The binder covers a surface of an HTH LytTR-type domain-containing protein from Draconibacterium that consists mainly of β-strands and their connecting loops. One strand offers its backbone for pairing, and hydrophobic, aromatic and charged side chains lie around it. The starting design is an 80-residue minibinder. All structures and binding changes described here come from a computational model, and none has been observed in an experiment.

Target sequence: MQRIIITTARYSELVNTQTIVYCKAEGSYTRLVLENNKQILISRNLSWLENFIESSLFIRPHRSFLVNLGYINRVFVNEGKIGLTKGVDIPVSRYKSKQVLEALHKFCLE

Starting binder sequence: MIALSDLPIPEPVRRAVEEVFREYGADPDALQVSSSEKERAPRIGGLRAYAEYEGDDPVALYVLDANDEPVLTVAFEPPQ

Predicted starting complex, target first:
Amino acid sequence: MQRIIITTARYSELVNTQTIVYCKAEGSYTRLVLENNKQILISRNLSWLENFIESSLFIRPHRSFLVNLGYINRVFVNEGKIGLTKGVDIPVSRYKSKQVLEALHKFCLE
Amino acid sequence: MIALSDLPIPEPVRRAVEEVFREYGADPDALQVSSSEKERAPRIGGLRAYAEYEGDDPVALYVLDANDEPVLTVAFEPPQ
């Protein structure tokens, strides 16, 4: 079970990566959306975070989103999007569709 | 206390706070941000917010639910 450390001015928060539902790019910031309606905003871009986590649990279906495979409920094949457990729809770049499906097949069948 | 619009924070931070308050059915234009957890800003939508300062500069921001549990934490410093 992988944990990451997120440091604020007063403390370091230990975050289990399995509790991260998805991450959204917001310019030079990244928003981490966790379980239980919790969010963390960090001053690192999404590409940095993707490399920092370095986990096959996550996939990058779009330049603005990093998604935990365990929270994907639906794939909308003809609409280029995936649906998450919280009712959030994430776009899938047309060049990423095959990679997303392959990752889900490995995750779900294993 | 200071209005969210007057808080000297980056726009992605301001937008993230606004989005959380809207998710709880609150108008972020009415939000007053206190300068410590102990200074109780009025709640809107069941939420309140406070910032921590070093001098005049905000260095962290927290949005708390009705149980004073964080629902948004803003880290102005890079992760380690």
């Amino acid at each position: 079970m992988q944990r990451i450390i997120i440091t604020t001015a007063r403390y370091s928060e230990l975050v289990n990566t399995q509790t991260i539902v998805y991450c959204k790019a917001e310019g030079s910031y990244t928003r981490l959306v966790l379980e239980n309606n919790k969010q963390i905003l960090i001053s690192r871009n999404l590409s940095w975070l993707e490399n920092f986590i370095e986990s096959s649990l996550f996939i990058r279906p779009h330049r603005s989103f990093l998604v935990n495979l365990g929270y994907i409920n639906r794939v909308f094949v003809n609409e280029g999007k995936i649906g998450l457990t919280k009712g959030v729809d994430i776009p899938v770049s047309r060049y990423k569709s095959k990679q997303v499906l392959e990752a889900l097949h490995k995750f779900c069948l294993e | 206390m200071i209005a969210l619009s007057d808080l000297p924070i980056p726009e992605p931070v301001r937008r993230a706070v606004e989005e959380v308050f809207r998710e709880y059915g609150a108008d972020p234009d009415a939000l007053q941000v206190s300068s410590s957890e102990k200074e109780r800003a009025p709640r809107i939508g069941g939420l309140r917010a406070y910032a921590e300062y070093e001098g005049d500069d905000p260095v962290a921001l927290y949005v708390l639910d009705a149980n004073d549990e964080p629902v948004l934490t803003v880290a102005f410093e890079p992760p380690q």

At the outset, the binder's third strand pairs with target Gln39 and Leu41. Its first helix lies against target Tyr29, Arg31 and Leu41, its other strands meet the target loop from Thr8 to Tyr11, and its C-terminal tail reaches target Ile42, Arg44 and Trp48. Each step mutates the best binder so far, called the template, and is compared with it.

## Step 1: Position 77

With p.Glu77Asp, predicted binding is essentially unchanged. This tail glutamate only grazes target Thr8, Ala9 and Ser43, and the shorter aspartate grazes Ser43 alone. Binder Pro79 also loses its packing on target Ile42, Arg44 and Trp48, apparently at little cost. The template keeps glutamate.

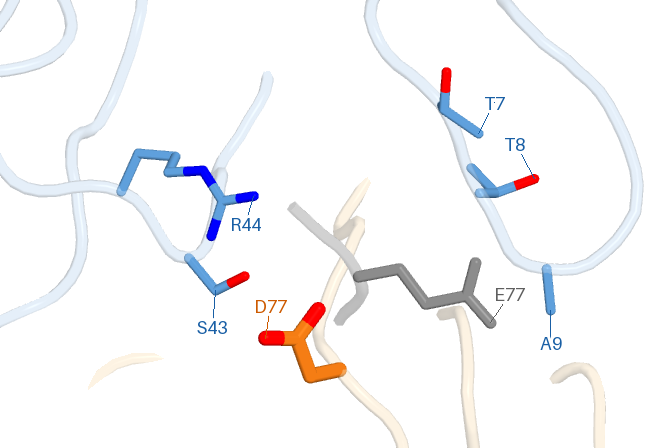
The p.Glu77Asp site near target Thr8, Ala9 and Ser43, with the old side chain in gray, the new one in orange and target residues in blue. Dashes in these pictures mark polar contacts in a single prediction; a bond that most other predictions lack is treated as absent in the text.

## Step 2: Position 13

The mutation p.Val13Ile is expected to hurt. In the first helix, valine packs against target Tyr29 and Leu41, and isoleucine touches the same pair. The extra carbon finds no new partner and may crowd a space that valine already fills, so valine stays.

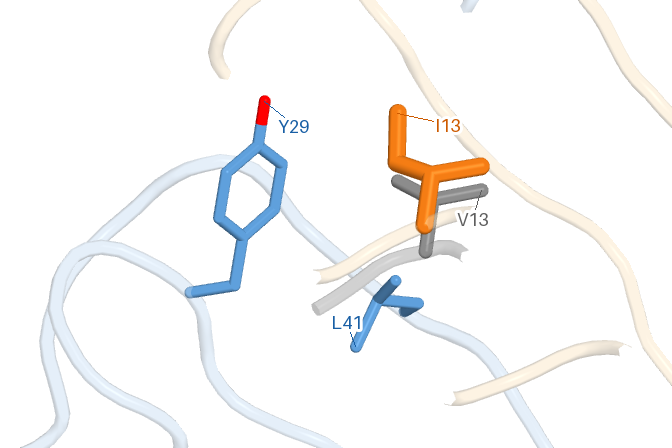
Close-up of p.Val13Ile with target Tyr29 and Leu41.

## Step 3: Position 13

Predicted binding is greatly reduced by p.Val13Asn. The variant cannot be placed reliably on the target, so its contacts are unknown. Asparagine is close to valine in size but polar, and burying an amide against target Tyr29 and Leu41 would probably cost hydrogen bonds to water without replacing them. The mutation is dropped.

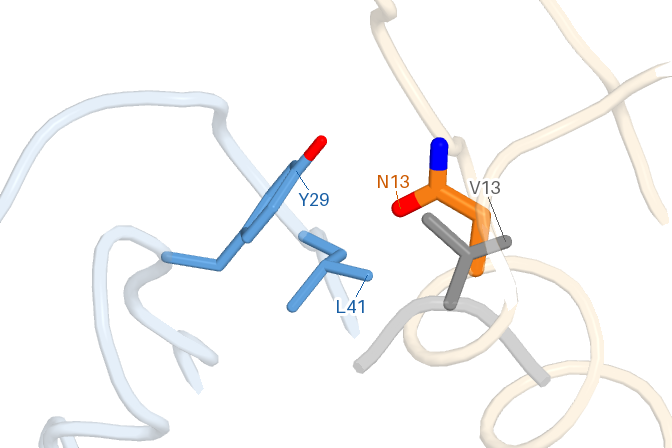
The p.Val13Asn site beside target Tyr29 and Leu41.

## Step 4: Position 73

The p.Thr73Leu variant is inferior by the score. Like threonine, leucine pairs through its backbone with target Gln39 and Leu41, and it adds packing on target Thr8 and Ile40. New hydrogen bonds also join binder Glu23 to target Gln39 and binder Gln80 to target Ile5. These gains do not explain the decline, although β-branched threonine may suit the pairing strand better. Threonine is retained.

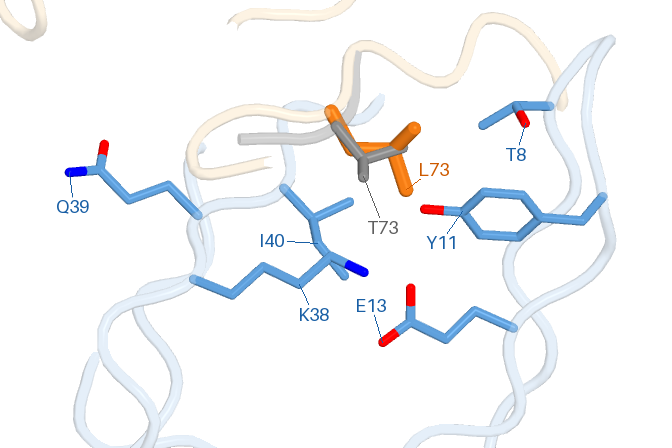
View of p.Thr73Leu with target Thr8, Gln39 and Ile40.

## Step 5: Position 6

After p.Asp6Glu, the modelled interaction is about as strong as before. Neither side chain makes a lasting contact with the target from this loop, and the charge is conserved. The template remains as it is.

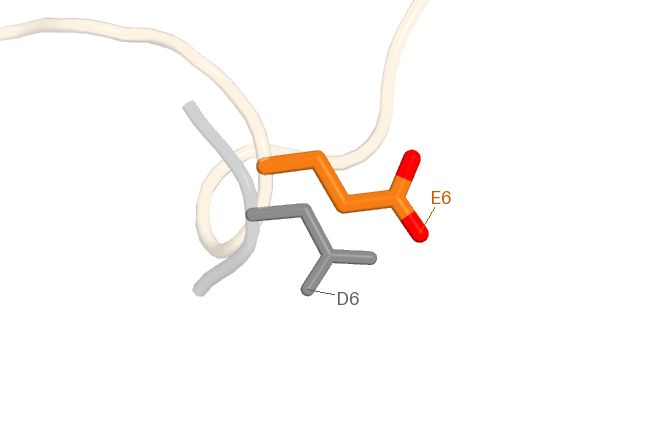
The p.Asp6Glu site, with no target residue near enough to draw.

## Step 6: Positions 75 and 79

Combining p.Ala75Trp and p.Pro79Glu gives a design that is expected to be a weaker binder. In the third strand, alanine packs only on target Thr8, whereas tryptophan spreads across target Ile6, Thr8, Tyr11, Glu13 and Ile40, keeping the backbone bond to Leu41. In the tail, glutamate gives up proline's packing on target Ile42, Arg44 and Trp48, and binder Pro78 leaves Arg44. An oversized ring or a loosened tail could be responsible, and neither mutation is kept.

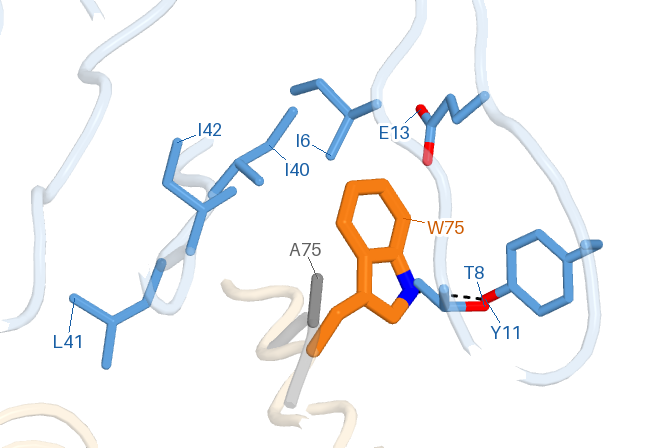
Close-up of p.Ala75Trp among target Ile6, Thr8, Tyr11, Glu13 and Ile40.

## Step 7: Position 72

The modelled interaction gets much weaker with p.Leu72Gln. Leucine packs on target Gln39 from within the pairing strand, while the glutamine variant has no dependable bound arrangement. A hydrophobic side chain may be needed here to support the strand as well as to touch the target. Leucine stays.

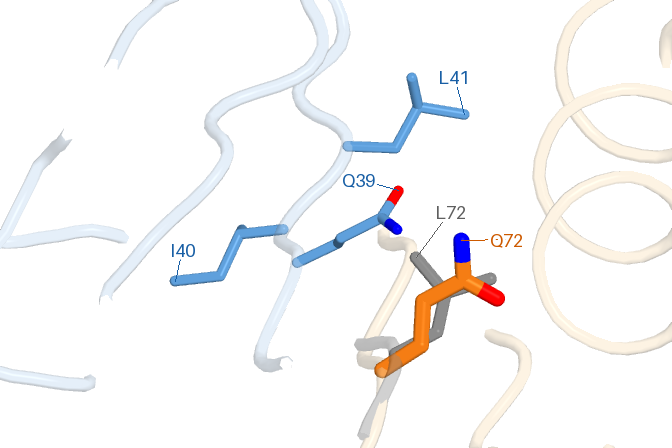
The p.Leu72Gln variant laid onto the earlier design's pose, beside target Gln39, Ile40 and Leu41.

## Step 8: Position 57

The p.Asp57Glu variant is superior by the score. Neither residue holds a steady contact with the target, so the contacts offer no explanation. Glutamate generally suits β-strands better than aspartate, and it may stabilize the binder's second strand. This variant becomes the template.

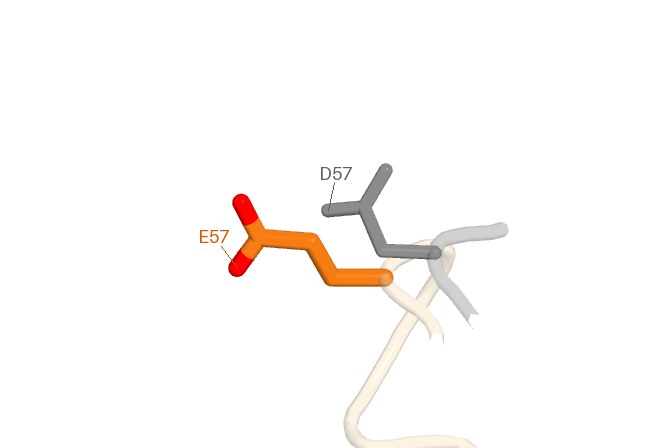
The p.Asp57Glu site, with no target residue close enough to be shown.

## Step 9: Position 74

Introducing p.Val74Met is expected to hurt considerably. Both residues pack on target Leu41 from the third strand, but binder Tyr62 loses its hydrogen bond to target Thr8, Pro78 its packing on target Ser43, and Pro79 its backbone bond to target Arg44. The longer side chain may shift the sheet and tail out of position. Valine is retained.

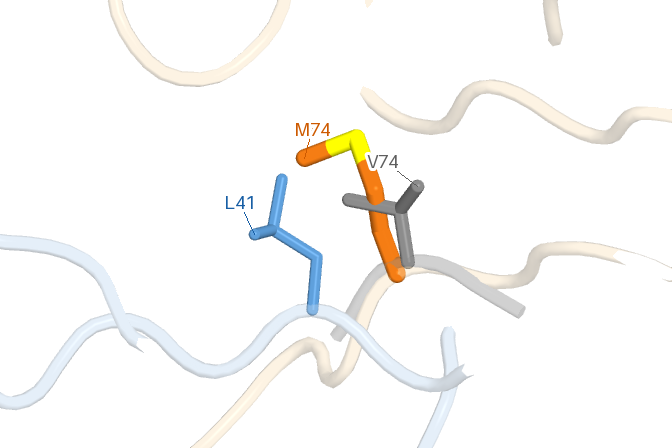
View of p.Val74Met against target Leu41.

## Step 10: Positions 76 and 78

Predicted binding is reduced when p.Phe76Tyr and p.Pro78Trp are made together in the tail. Phenylalanine only brushes target Tyr29 and Ser43 in this template, and tyrosine forms a backbone hydrogen bond to Ser43. Proline packs on target Ser43 and Arg44, while tryptophan covers Ile6, Thr7, Ile42, Arg44 and Trp48. Binder Pro79 loses its packing on Ile42 and its bond to Arg44, suggesting that the large ring partly displaces it. The two effects cannot be separated, and both mutations are discarded.

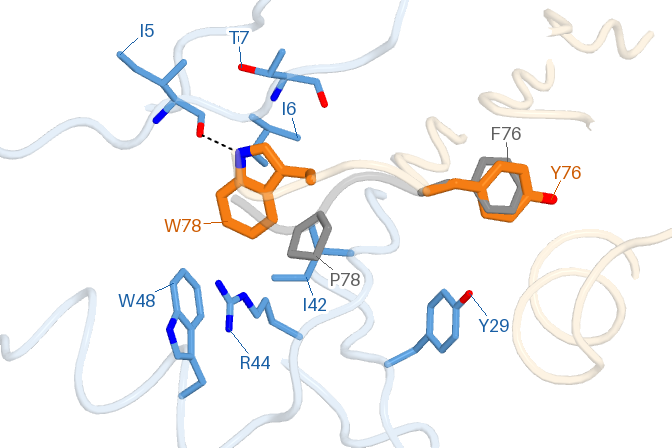
Close-up of p.Pro78Trp and p.Phe76Tyr with target Ile6, Thr7, Tyr29, Ile42, Arg44 and Trp48.

## Step 11: Positions 73 and 77

The pair p.Thr73Leu and p.Glu77Gln is far inferior by the score. Leucine again preserves the strand pairing, this time packing on target Glu13 and Ile40. Glutamine, like glutamate, hardly meets the target, but binder Glu52 loses its salt bridge to target Arg10. Leucine was already unfavorable alone, and removing a negative charge near this arginine may add to the penalty. The template is unchanged.

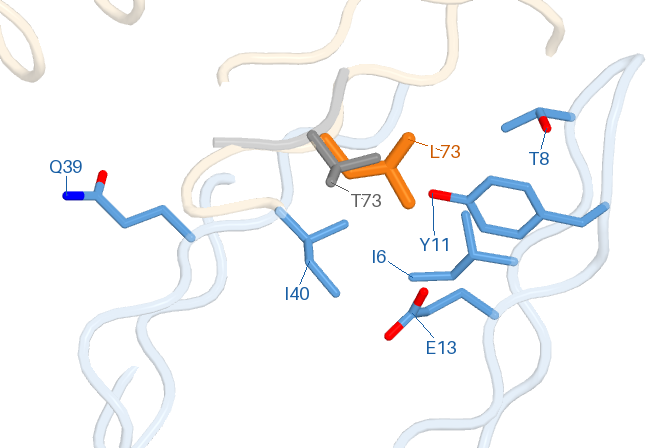
The p.Thr73Leu site with target Glu13, Gln39 and Ile40.

## Step 12: Position 74

With p.Val74Phe, the design is expected to be a much weaker binder. The ring keeps valine's contact with target Leu41 and reaches Tyr29, but binder Pro78 leaves target Ser43 and Pro79 lets go of target Arg44. As with methionine, added bulk seems to disturb the tail, so valine stays.

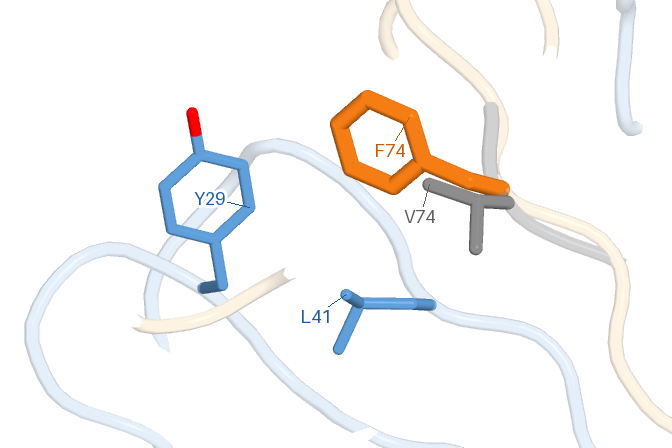
View of p.Val74Phe with target Tyr29 and Leu41.

## Step 13: Positions 13 and 23

The modelled interaction weakens sharply with p.Val13Glu and p.Glu23Pro. No reliable complex emerges. The first mutation puts a charge where valine packed on target Tyr29 and Leu41. The second replaces a residue that only grazes target Gln39 with proline, which can disrupt a helix. Either could be enough, and both are dropped.

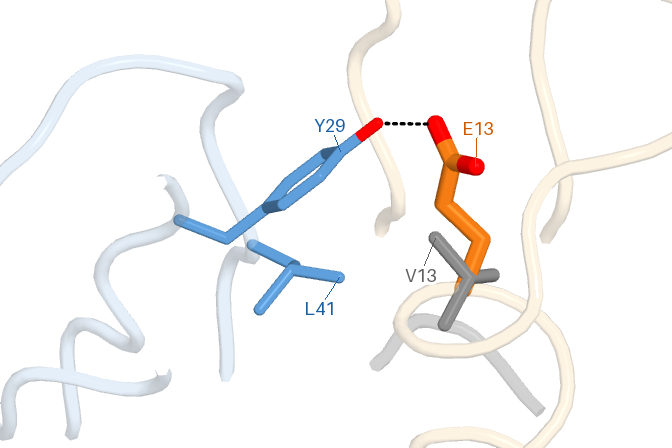
The p.Val13Glu site beside target Tyr29 and Leu41.

## Step 14: Position 20

The p.Val20His mutation reduces predicted binding. Both side chains make only marginal contact with target Gln39 from the first helix. Binder Gln80 gains a backbone bond to target Ile5, while Pro78 loses target Ser43 and Pro79 its bond to target Arg44. The local contacts do not account for the result, though histidine might fit the binder's own packing less well. Valine is retained.

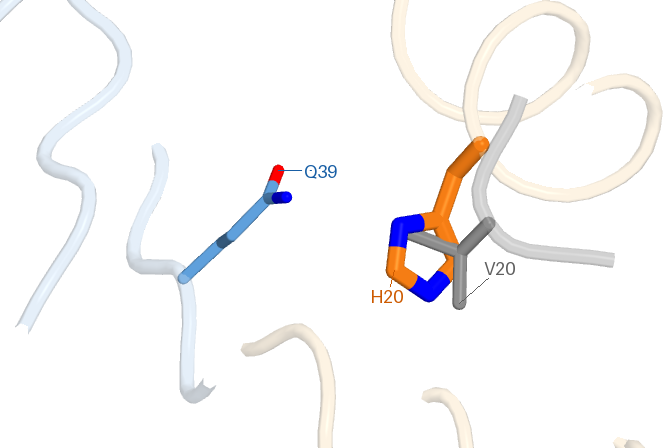
Close-up of p.Val20His near target Gln39.

## Step 15: Positions 74 and 78

Together, p.Val74Ile and p.Pro78Val are expected to hurt a great deal. Isoleucine still packs on target Leu41, but valine at 78 keeps none of proline's packing on target Ser43 and Arg44. Binder Pro79 also comes away from target Ile42, Arg44 and Trp48. Extra bulk at 74, lost rigidity at 78, or both may be the cause. Neither is carried forward.

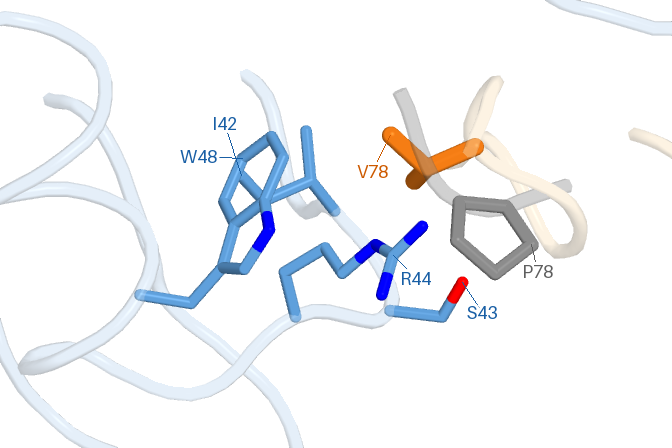
The p.Pro78Val site with target Ile42, Ser43, Arg44 and Trp48.

## Step 16: Position 16

Predicted binding is improved by p.Ala16Val. Alanine, one helical turn from binder Val13, touches only target Leu41. Valine keeps that contact and also packs on target Glu26 and Arg31, whose side chains have nonpolar stems. Its two additional methyl groups probably fill spare room at the interface, and the mutation joins the template.

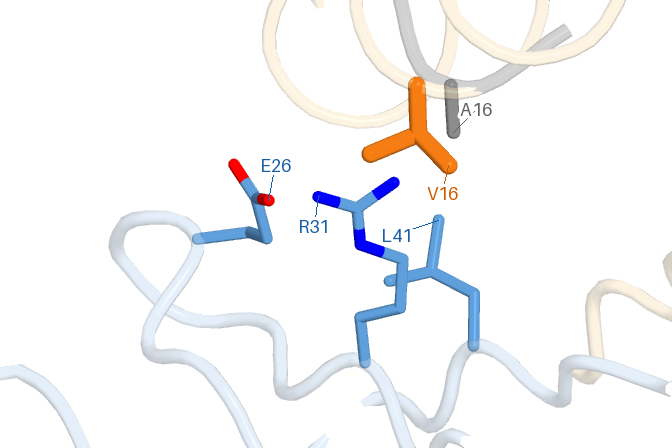
View of p.Ala16Val with target Glu26, Arg31 and Leu41.

## Step 17: Position 13

The p.Val13Phe variant is expected to be a far weaker binder. Phenylalanine adds target Ser43 to valine's partners, Tyr29 and Leu41. Binder Pro12 gains packing on Tyr29 and Ala75 a backbone bond to Ser43. However, binder Val16 loses target Glu26, and Glu19 moves away from that like charge, suggesting that the ring pushes the helix aside. Valine stays.

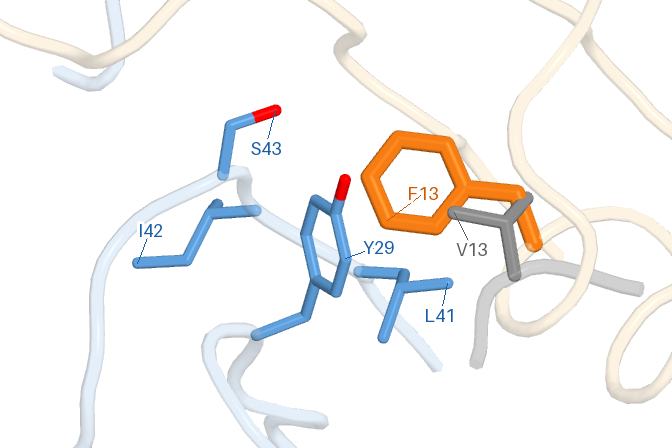
Close-up of p.Val13Phe with target Tyr29, Leu41 and Ser43.

## Step 18: Positions 71 and 75

The modelled interaction gets stronger with p.Val71Gln and p.Ala75Leu, both in the third strand. Glutamine preserves valine's backbone bond to target Gln39. Alanine here only pairs with target Leu41, while leucine also packs on target Thr8 and Tyr11 and adds backbone bonding to Ser43.

Nearby, binder Glu52 hydrogen-bonds to Tyr11, Ala60 packs on it, and Glu54 forms a salt bridge with target Arg10. Binder Val59 leaves target Ala9, and Glu19 is no longer close to the like-charged target Glu26. Leucine may help seat the target loop against the sheet, but neither mutation is tested alone. Both enter the template.

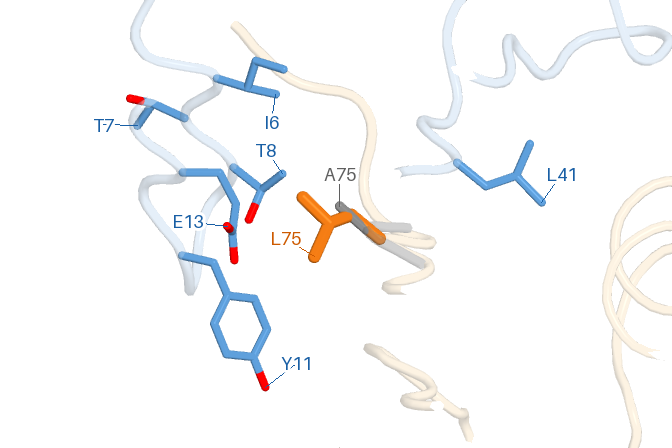
The p.Ala75Leu site with target Thr8, Tyr11 and Leu41.

## Step 19: Position 76

Predicted binding falls steeply with p.Phe76Glu. Glutamate packs on target Tyr29 and hydrogen-bonds to it, and binder Pro12 also gains that ring, but phenylalanine's backbone bond to target Ser43 disappears. So do the contacts of binder Glu52 and Ala60 with target Tyr11, and of Glu54 with target Arg10. The phenyl ring may help hold the binder's sheet in place, and it is retained.

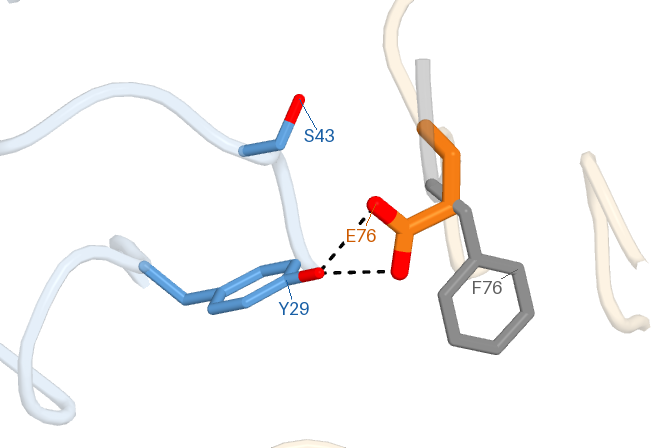
View of p.Phe76Glu with target Tyr29 and Ser43.

## The resulting design

The best design is the template from step 18, carrying p.Ala16Val, p.Asp57Glu, p.Val71Gln and p.Ala75Leu. It is far superior to the starting binder by the score, and its interface is predicted with confidence.

Final binder sequence: MIALSDLPIPEPVRRVVEEVFREYGADPDALQVSSSEKERAPRIGGLRAYAEYEGDEPVALYVLDANDEPQLTVLFEPPQ

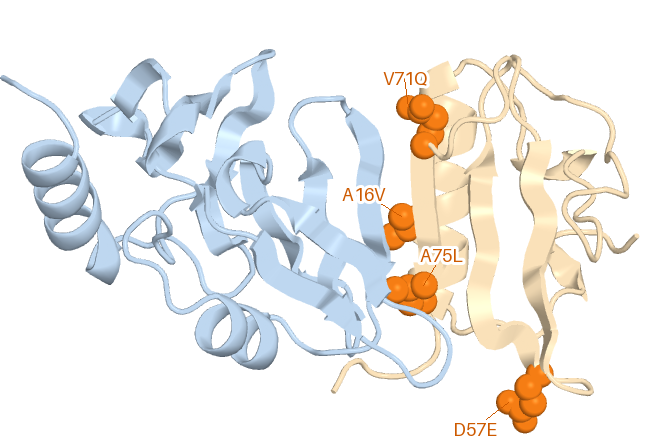
The whole final complex, with the target in pale blue, the binder in pale orange and side chains that differ from the start as orange spheres.

## What this target favors

The predictions favor a binder strand, positions 71 to 75, that pairs with the target backbone at Gln39, Leu41 and Ser43. Within it they prefer hydrophobic leucine at 72, threonine over leucine at 73, and compact valine at 74. Leucine at 75, tested together with glutamine at 71, suits the surface formed by target Thr8 and Tyr11.

Target Leu41 and its neighbor Tyr29 call for small hydrophobic side chains, supplied by binder Val13, Val16 and Val74. Enlarging alanine to valine at 16 is expected to help, whereas anything tried that is larger than valine at 13 or 74 is expected to hurt.

Around this center, the favored design pairs binder Arg15 with target Glu26, and binder Glu19, Glu54 and Glu69 with target Arg31, Arg10 and Lys38, respectively, although these salt bridges are not tested individually. It has glutamate at 57, away from the target, and keeps Phe76 ahead of two prolines, Pro78 and Pro79, that lie along target Ile42 to Arg44 and Trp48. Those prolines are only ever replaced alongside other mutations, so their importance is less certain.

The predictions argue against polar residues at 13 and 72, an acid at 76, and bulk added merely to touch more of the target. A side chain can gain neighbors and still lower predicted binding, so each gain has to be weighed against what shifts elsewhere.